# Designing a nanobody against a DUF177 protein

The target is a DUF177 domain-containing protein from Lentisphaerota, possibly just one domain of it.

Target sequence: MIKIFTSRITYDGIIVEGEEPSEIFELDNERGLIAASPLKYKLKITPINGGYLATGSAEAIFELICDKCLAHFKERVKNSDICHLYENYHASELDLTEDIREDILILLPHRFMCSESCKGICFKCGTNLNIKQCSCHDTEKPDSVWNELNNLKI

Starting nanobody: QVQLQESGGGLVQAGGSLRLSCAASGRLYLIRETGWFRQAPGKEREFVAAISKFGDNTYDADSVKGRFAISRDNAKNTVYLQMNSLKPEDTAVYYCAAMVALEVGGGFRLALYWGQGTQVTVSS

Folding the sequences together gives this model.
């Protein structure tokens, strides 16, 4: 939880810096996305007319599964442009947790790619083509792969 | 691992339309492509259409080209088969299938996971 007692926020502002356990991200397993580090943050909280302004940076490392080749890789995600305005804020604590979590997660790509040049896996044999070549022919139609797999009896 | 649930089958007049749905759950990152097969009485199961994980590529069997369209809604993890201009010969049980990559000894083996099927009947 990223929470600051508002009594600690002077009119010059306060710098808050720390780490939160990766559970803050609330990740599920369906995308194959795993947090590989704590959420690290450095924020400046400044009073404004009737509220607070939070600015700064946050970062985390994620372990991703490549959507083409299924290899595991790590990605550093950093937001250096955090800016949140909390208007008409009268509670004794300022809770930044949801906003900072979302500042990191919004930077994750729609597709997880280990590299721009990822060759993926062979649809015929499943070989990771970034690691080795297989003897399969690249010109086979995708429906032939579907029909070949359908003919395999278990 | 991966589970598939079809819906949307039923009885329709020739020339009509139906949309089949296939909802996927489980370890979705294993899915490479999702597709549809159909099996008419007394016939072997035949490929109908498939779509890549992100919808970049679609593939149709010649027998349905121009009449059926496969699509997906990634937010719902659901693949659709829009069937238009239906003919009595389209009558079959339609099966959703997922092509998945399973880790085996430092590589991957491709396999199909099947739904239970949904009946489509086209009356003349």
């Amino acid at each position: 939880m990223i929470k600051i007692f508002t009594s600690r926020i002077t009119y010059d502002g306060i710098i808050v810096e720390g780490e939160e356990p990766s559970e803050i991200f609330e990740l599920d397993n369906e995308r194959g996305l795993i947090a590989a580090s704590p959420l690290k943050y450095k924020l400046k909280i400044t009073p404004i007319n009737g509220g607070y302004l939070a600015t700064g940076s946050a970062e985390a490392i994620f372990e991703l599964i490549c959507d083409k080749c299924l290899a595991h890789f790590k990605e550093r995600v950093k937001n250096s442009d955090i800016c949140h305005l909390y208007e008409n804020y009268h509670a004794s604590e300022l809770d930044l947790t949801e906003d900072i979590r979302e500042d990191i997660l919004i930077l994750l790509p729609h597709r997880f790619m280990c590299s721009e040049s990822c060759k993926g896996i062979c649809f015929k044999c499943g070989t990771n083509l970034n690691i080795k070549q297989c003897s399969c022919h690249d010109t086979e139609k995708p429906d032939s792969v579907w029909n070949e797999l359908n003919n395999l009896k278990i | 691992q991966v589970q598939l649930q079809e819906s949307g089958g039923g009885l329709v007049q020739a020339g009509g339309s139906l949309r089949l749905s296939c909802a996927a759950s489980g370890r979705l990152y294993l899915i490479r492509e999702t597709g549809w097969f159909r099996q008419a009485p007394g016939k072997e199961r035949e490929f109908v259409a498939a779509i890549s994980k992100f919808g970049d590529n679609t593939y149709d069997a010649d027998s349905v080209k121009g009449r059926f369209a496969i699509s997906r809604d990634n937010a719902k993890n659901t693949v659709y088969l829009q069937m238009n201009s239906l003919k009595p010969e389209d009558t079959a049980v339609y099966y959703c299938a997922a092509m998945v990559a399973l880790e085996v000894g430092g590589g991957f083996r491709l396999a199909l996971y099947w739904g239970q099927g949904t009946q489509v009947t086209v009356s003349s």

The target's site spans loops around E30, D67, R111 and F123, strand residues I65 and L70, and a helical stretch around W146. Numbering is sequential along each chain, with no antibody scheme. All structures and binding outcomes here are computed predictions, not assay results. Each variant is compared with the parent, the best design so far, which stays unless replaced.

## Y to Q at position 29

Is this mutation predicted to disrupt association? Yes, severely. In CDR1, Y29 rests against the target's R31, G32 and I65 and shares a backbone hydrogen bond with E30. Glutamine yields no reliable pose, perhaps because it lacks the ring's broad surface.

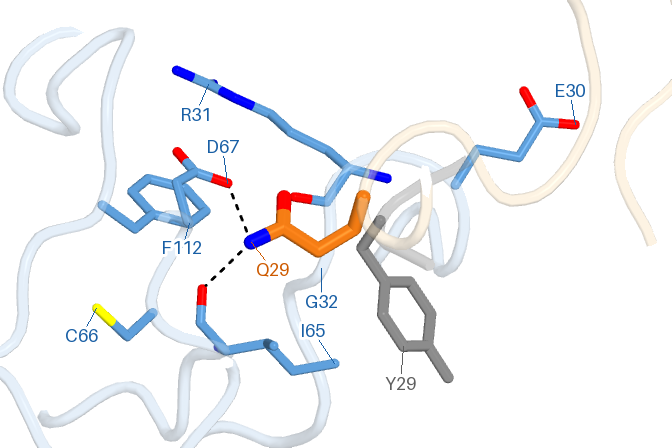
Y to Q at position 29 near target E30, R31 and I65, with the old side chain gray, the new orange and target residues blue. Only one of the repeated predictions is pictured each time, with dashes for its possible hydrogen bonds; the discussion ignores those that don't recur across predictions.

## T to V at position 34

With valine here, is predicted binding tightened or loosened? Seemingly neither. Both similarly sized side chains only graze the target's W146, so this CDR1 hydroxyl appears dispensable.

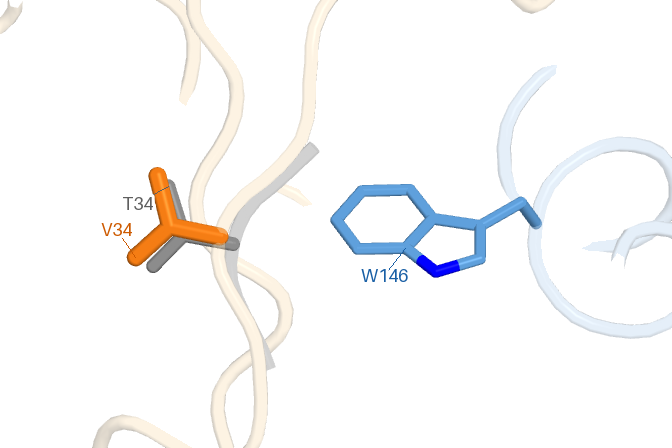
T to V at position 34, beside target W146.

## F to R at position 108

Does this variant send predicted binding up, down or nowhere? Far down. CDR3's F108 lies against the target's L70, I121 and G126, with a backbone hydrogen bond to G126. Arginine leaves the pose uncertain; its charge probably suits this nonpolar patch poorly.

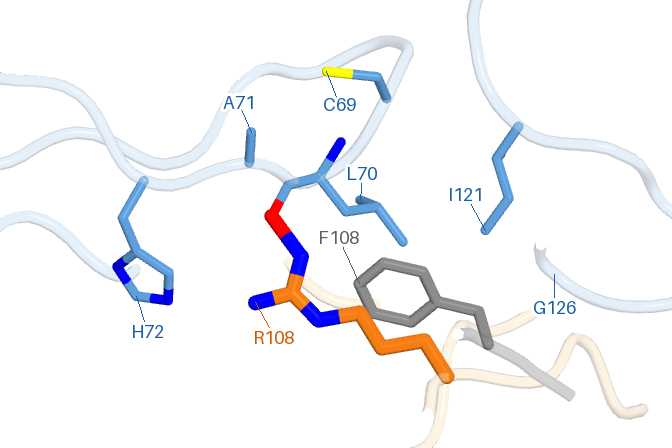
F to R at position 108, with target L70, I121 and G126.

## L to W at position 110

Does tryptophan disrupt the modelled association? No, it is essentially unaffected. In CDR3, L110 touches the target's F123 and L149. Tryptophan adds I121 and hydrogen bonds to the C122 and F123 backbone. However, binder R32 loses its bond to target D67, and binder F108 its packing on G126, possibly cancelling the gain.

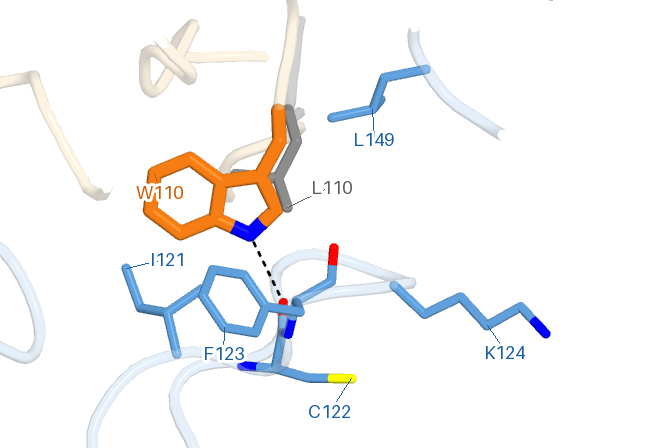
L to W at position 110, with target I121, C122, F123 and L149.

## G to E at position 35

Is binding expected to tighten or loosen with glutamate? It loosens. CDR1's G35 scarcely reaches the target's W146, while glutamate presses against it. Binder R45, Y59 and M99 lose contact with target N150, P142 and L149, respectively, suggesting little tolerance for added bulk or charge.

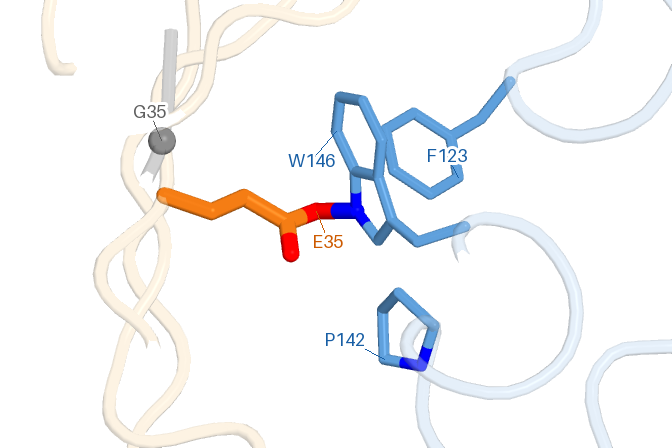
G to E at position 35, with target F123, P142 and W146.

## Y to L at position 29

Up, down or flat: where does leucine take predicted binding? Down, though less than glutamine does. Again no trustworthy pose emerges. Hydrophobicity alone seems unable to replace tyrosine's fit against the target's R31, G32 and I65.

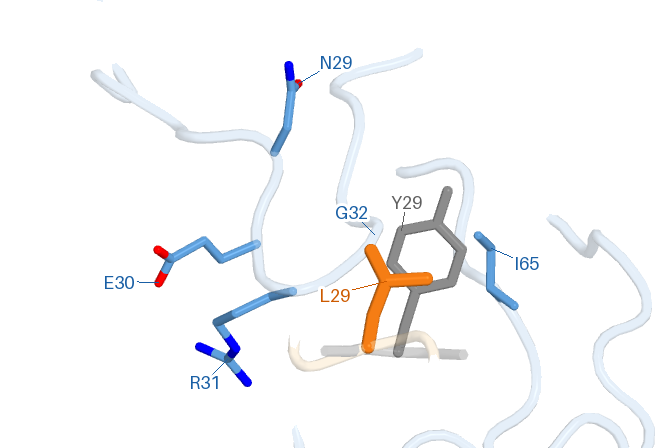
Y to L at position 29, with target E30, R31, G32 and I65.

## L to F at position 110

Is phenylalanine predicted to disrupt association? No, it promotes it. The ring keeps leucine's contacts with target F123 and L149 and extends to I121, C122 and G126. It plausibly fills this patch without disturbing its neighbours as tryptophan does. This variant becomes the parent.

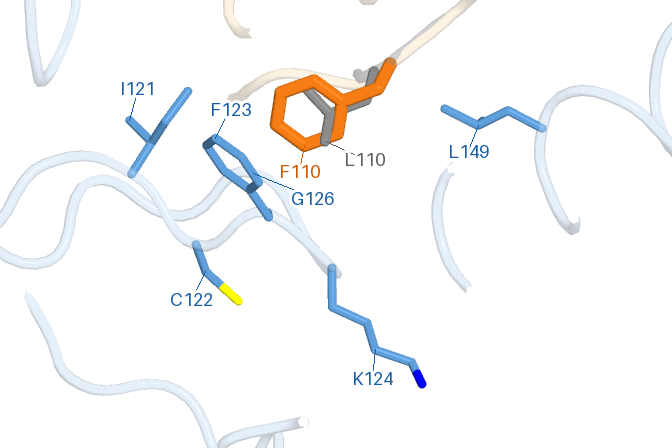
L to F at position 110, with target I121, C122, F123, G126 and L149.

## L to M at position 112

With methionine, is modelled binding tightened or loosened? Loosened, by the look of it. Both residues at this CDR3 position meet the target's W146, L149 and N150, although binder A97 loses touch with W146. The contacts explain little; branched leucine may simply fit better.

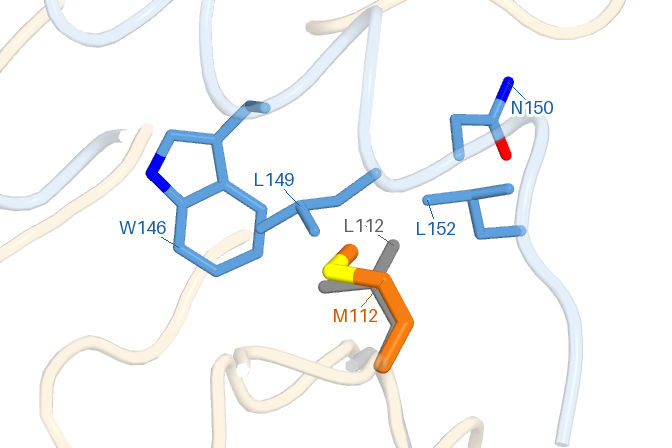
L to M at position 112, with target W146, L149 and N150.

## R to A at position 27

Is predicted binding up, down or flat with alanine? Flat. Either residue at this CDR1 position just brushes the target's N29 and E30. Binder A97 and F110 slip from target W146 and C122, respectively, at no apparent cost.

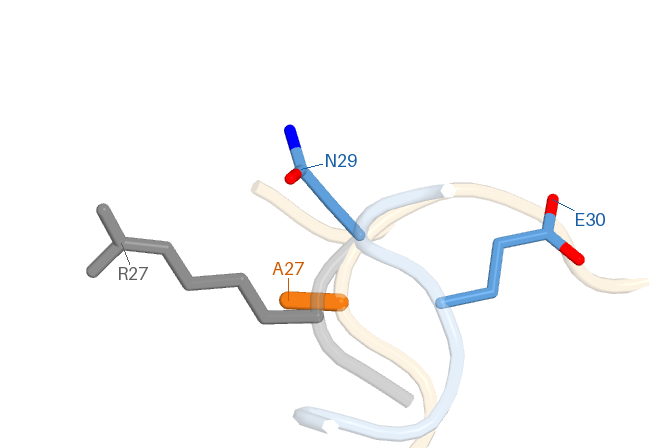
R to A at position 27, beside target N29 and E30.

## R to M at position 32

Does this mutation disrupt the computed association? No, association is promoted. CDR1's R32 touches target F123 and hydrogen-bonds to the D67 and K68 backbone. Methionine gives up those bonds and nestles against L70 and F123, while binder K53 picks up the D67 backbone. Binder L28, A97 and F110 shed some packing, but an uncharged chain seems to suit this greasy spot. The new parent carries M32 and F110.

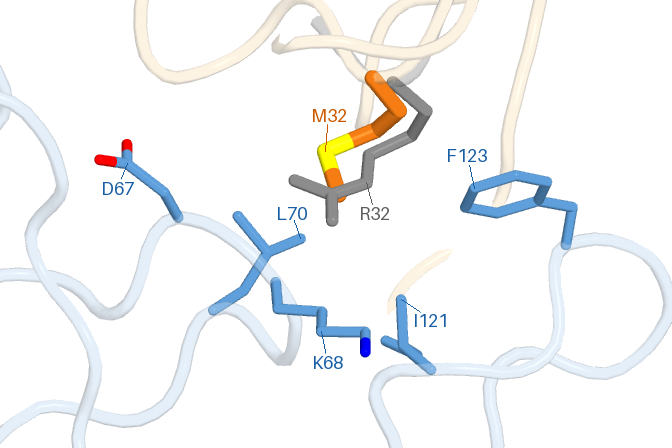
R to M at position 32, with target D67, K68, L70 and F123.

## F to Y at position 110

Does tyrosine tighten or loosen predicted binding? It appears to loosen it. In this parent, F110 sits on target I121 and F123. Tyrosine keeps F123, reaches L149 and hydrogen-bonds to the C122 backbone, but leaves I121, while binder M32 loses F123. The new bond probably cannot repay that lost packing.

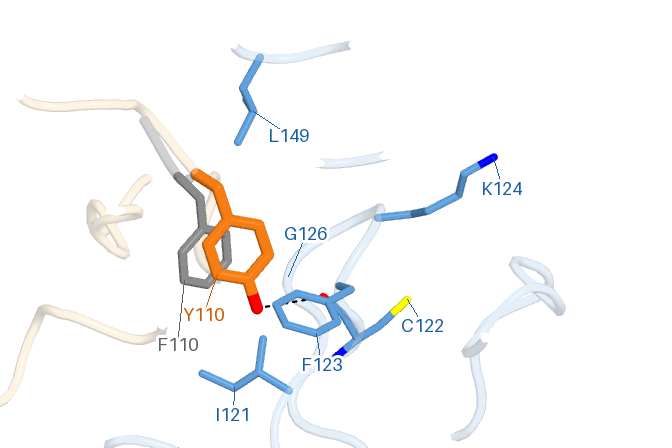
F to Y at position 110, with target I121, C122, F123 and L149.

## L to N at position 112

Up, down or flat: how does asparagine affect expected binding? Down. Of leucine's target partners, W146, L149 and N150, only L149 remains. Binder R45 and W114 also let go of N150. A polar amide seems a poor cover for this helical face.

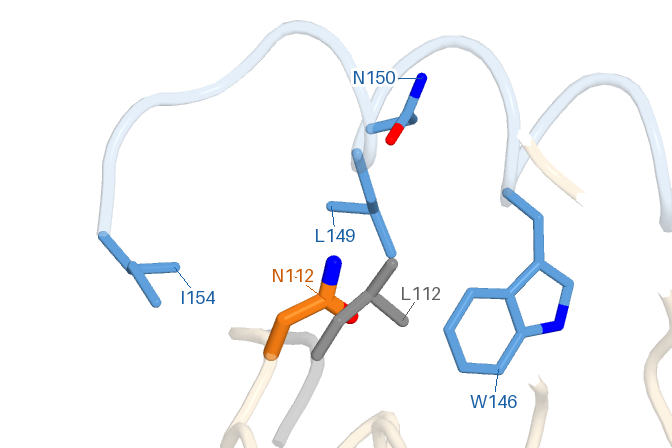
L to N at position 112, with target W146, L149 and N150.

## F to P at position 110

Is proline predicted to disrupt association? Yes, it is. Proline touches target F123, K124, C125 and L149 but misses I121. Binder F108 also leaves I121, and binder M32 shifts from L70 to I121. The short, rigid residue may unsettle this hydrophobic cluster.

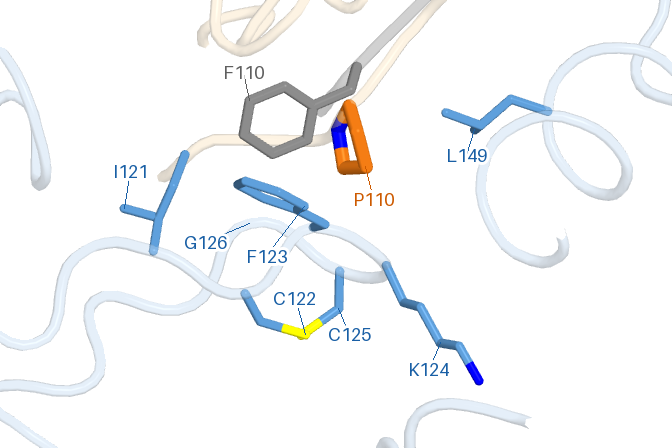
F to P at position 110, with target I121, F123, K124, C125 and L149.

## R to K at position 27

With lysine, is computed binding tighter or looser? Seemingly neither. Like arginine and alanine, it only skims the target's N29 and E30, so charge here appears unimportant.

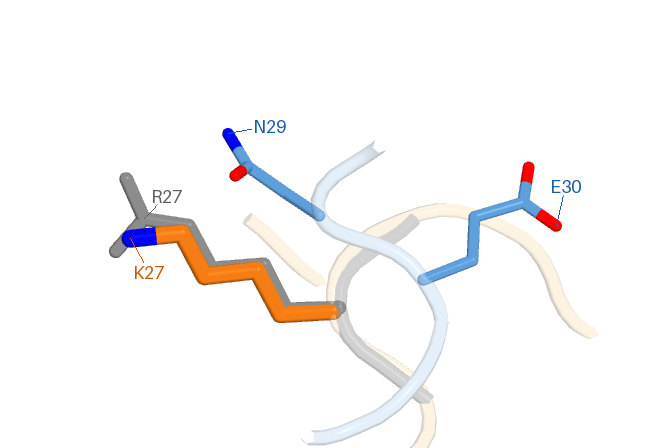
R to K at position 27, beside target N29 and E30.

## M to W at position 99

Does predicted binding go up, go down or stay flat? It goes down. CDR3's M99 contacts target F123, W146 and L149. Tryptophan trades W146 for V145 and a hydrogen bond to the F123 backbone. Binder F37 and R45 lose target N150, and binder F47 exchanges D143 for N150. The bulky ring may push the helix out of place.

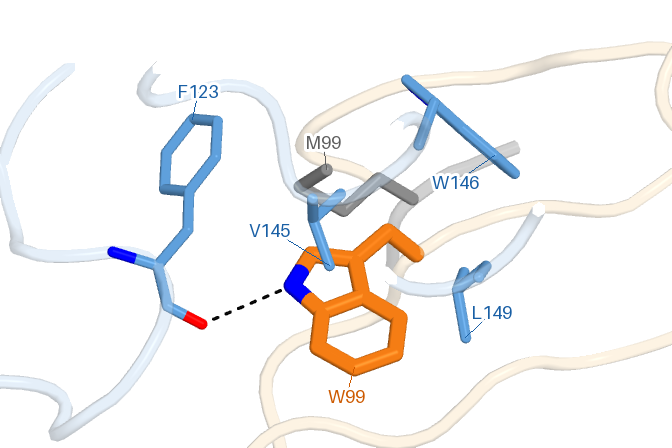
M to W at position 99, with target F123, V145, W146 and L149.

## A to L at position 98

Is leucine expected to disrupt association? Yes, drastically. A98 in CDR3 hardly touches the target's W146, and the variant has no dependable pose. The contacts leave this unexplained, though a larger side chain might distort the binder's own loop.

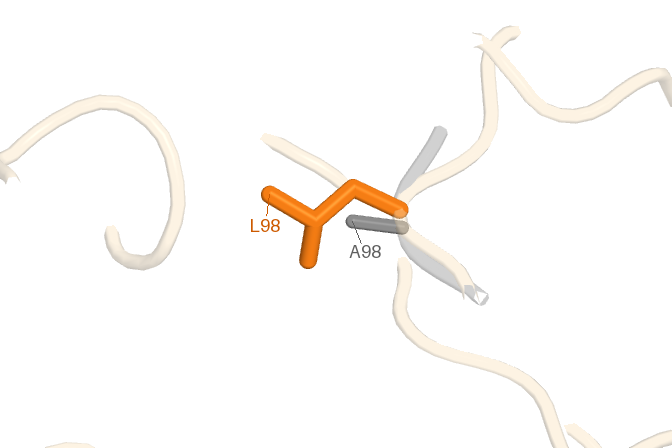
A to L at position 98, laid onto the parent's pose, with no target residue close enough to draw.

## What this target wants

The best design carries L to F at position 110 and R to M at position 32. It is predicted to bind far better than the starting nanobody, with a moderately confident interface.

Final sequence: QVQLQESGGGLVQAGGSLRLSCAASGRLYLIMETGWFRQAPGKEREFVAAISKFGDNTYDADSVKGRFAISRDNAKNTVYLQMNSLKPEDTAVYYCAAMVALEVGGGFRFALYWGQGTQVTVSS

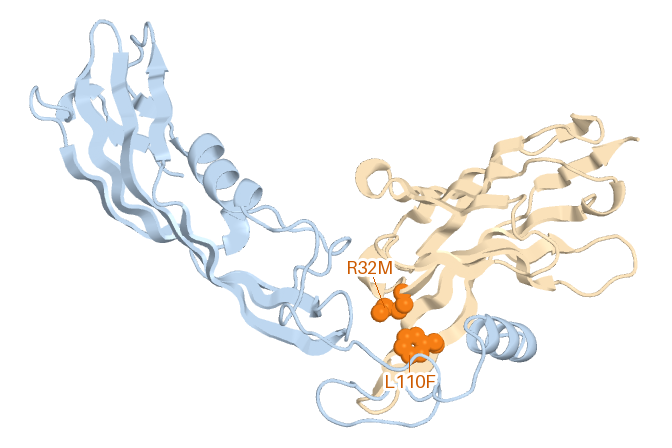
The final complex, with the target pale blue, the binder pale orange and the changed side chains as orange spheres.

The predictions favor nonpolar cover for the target's L70, I121 and F123, supplied by binder M32, F108 and F110. They also favor tyrosine at binder position 29, against target R31, G32 and I65. On the helix around target W146, they prefer methionine at binder position 99 and leucine at 112. Binder E33, F37, R45 and F47 also meet that helix, while binder K53 and D56 form salt bridges with target D67 and R111, though none of these is varied here.

Binder positions 27 and 34 tolerate the mutations tried, and 35 and 98 appear best kept small. The predictions disfavor arginine at 108, asparagine at 112, and trading hydrophobic fit for an extra hydrogen bond at 99 or 110.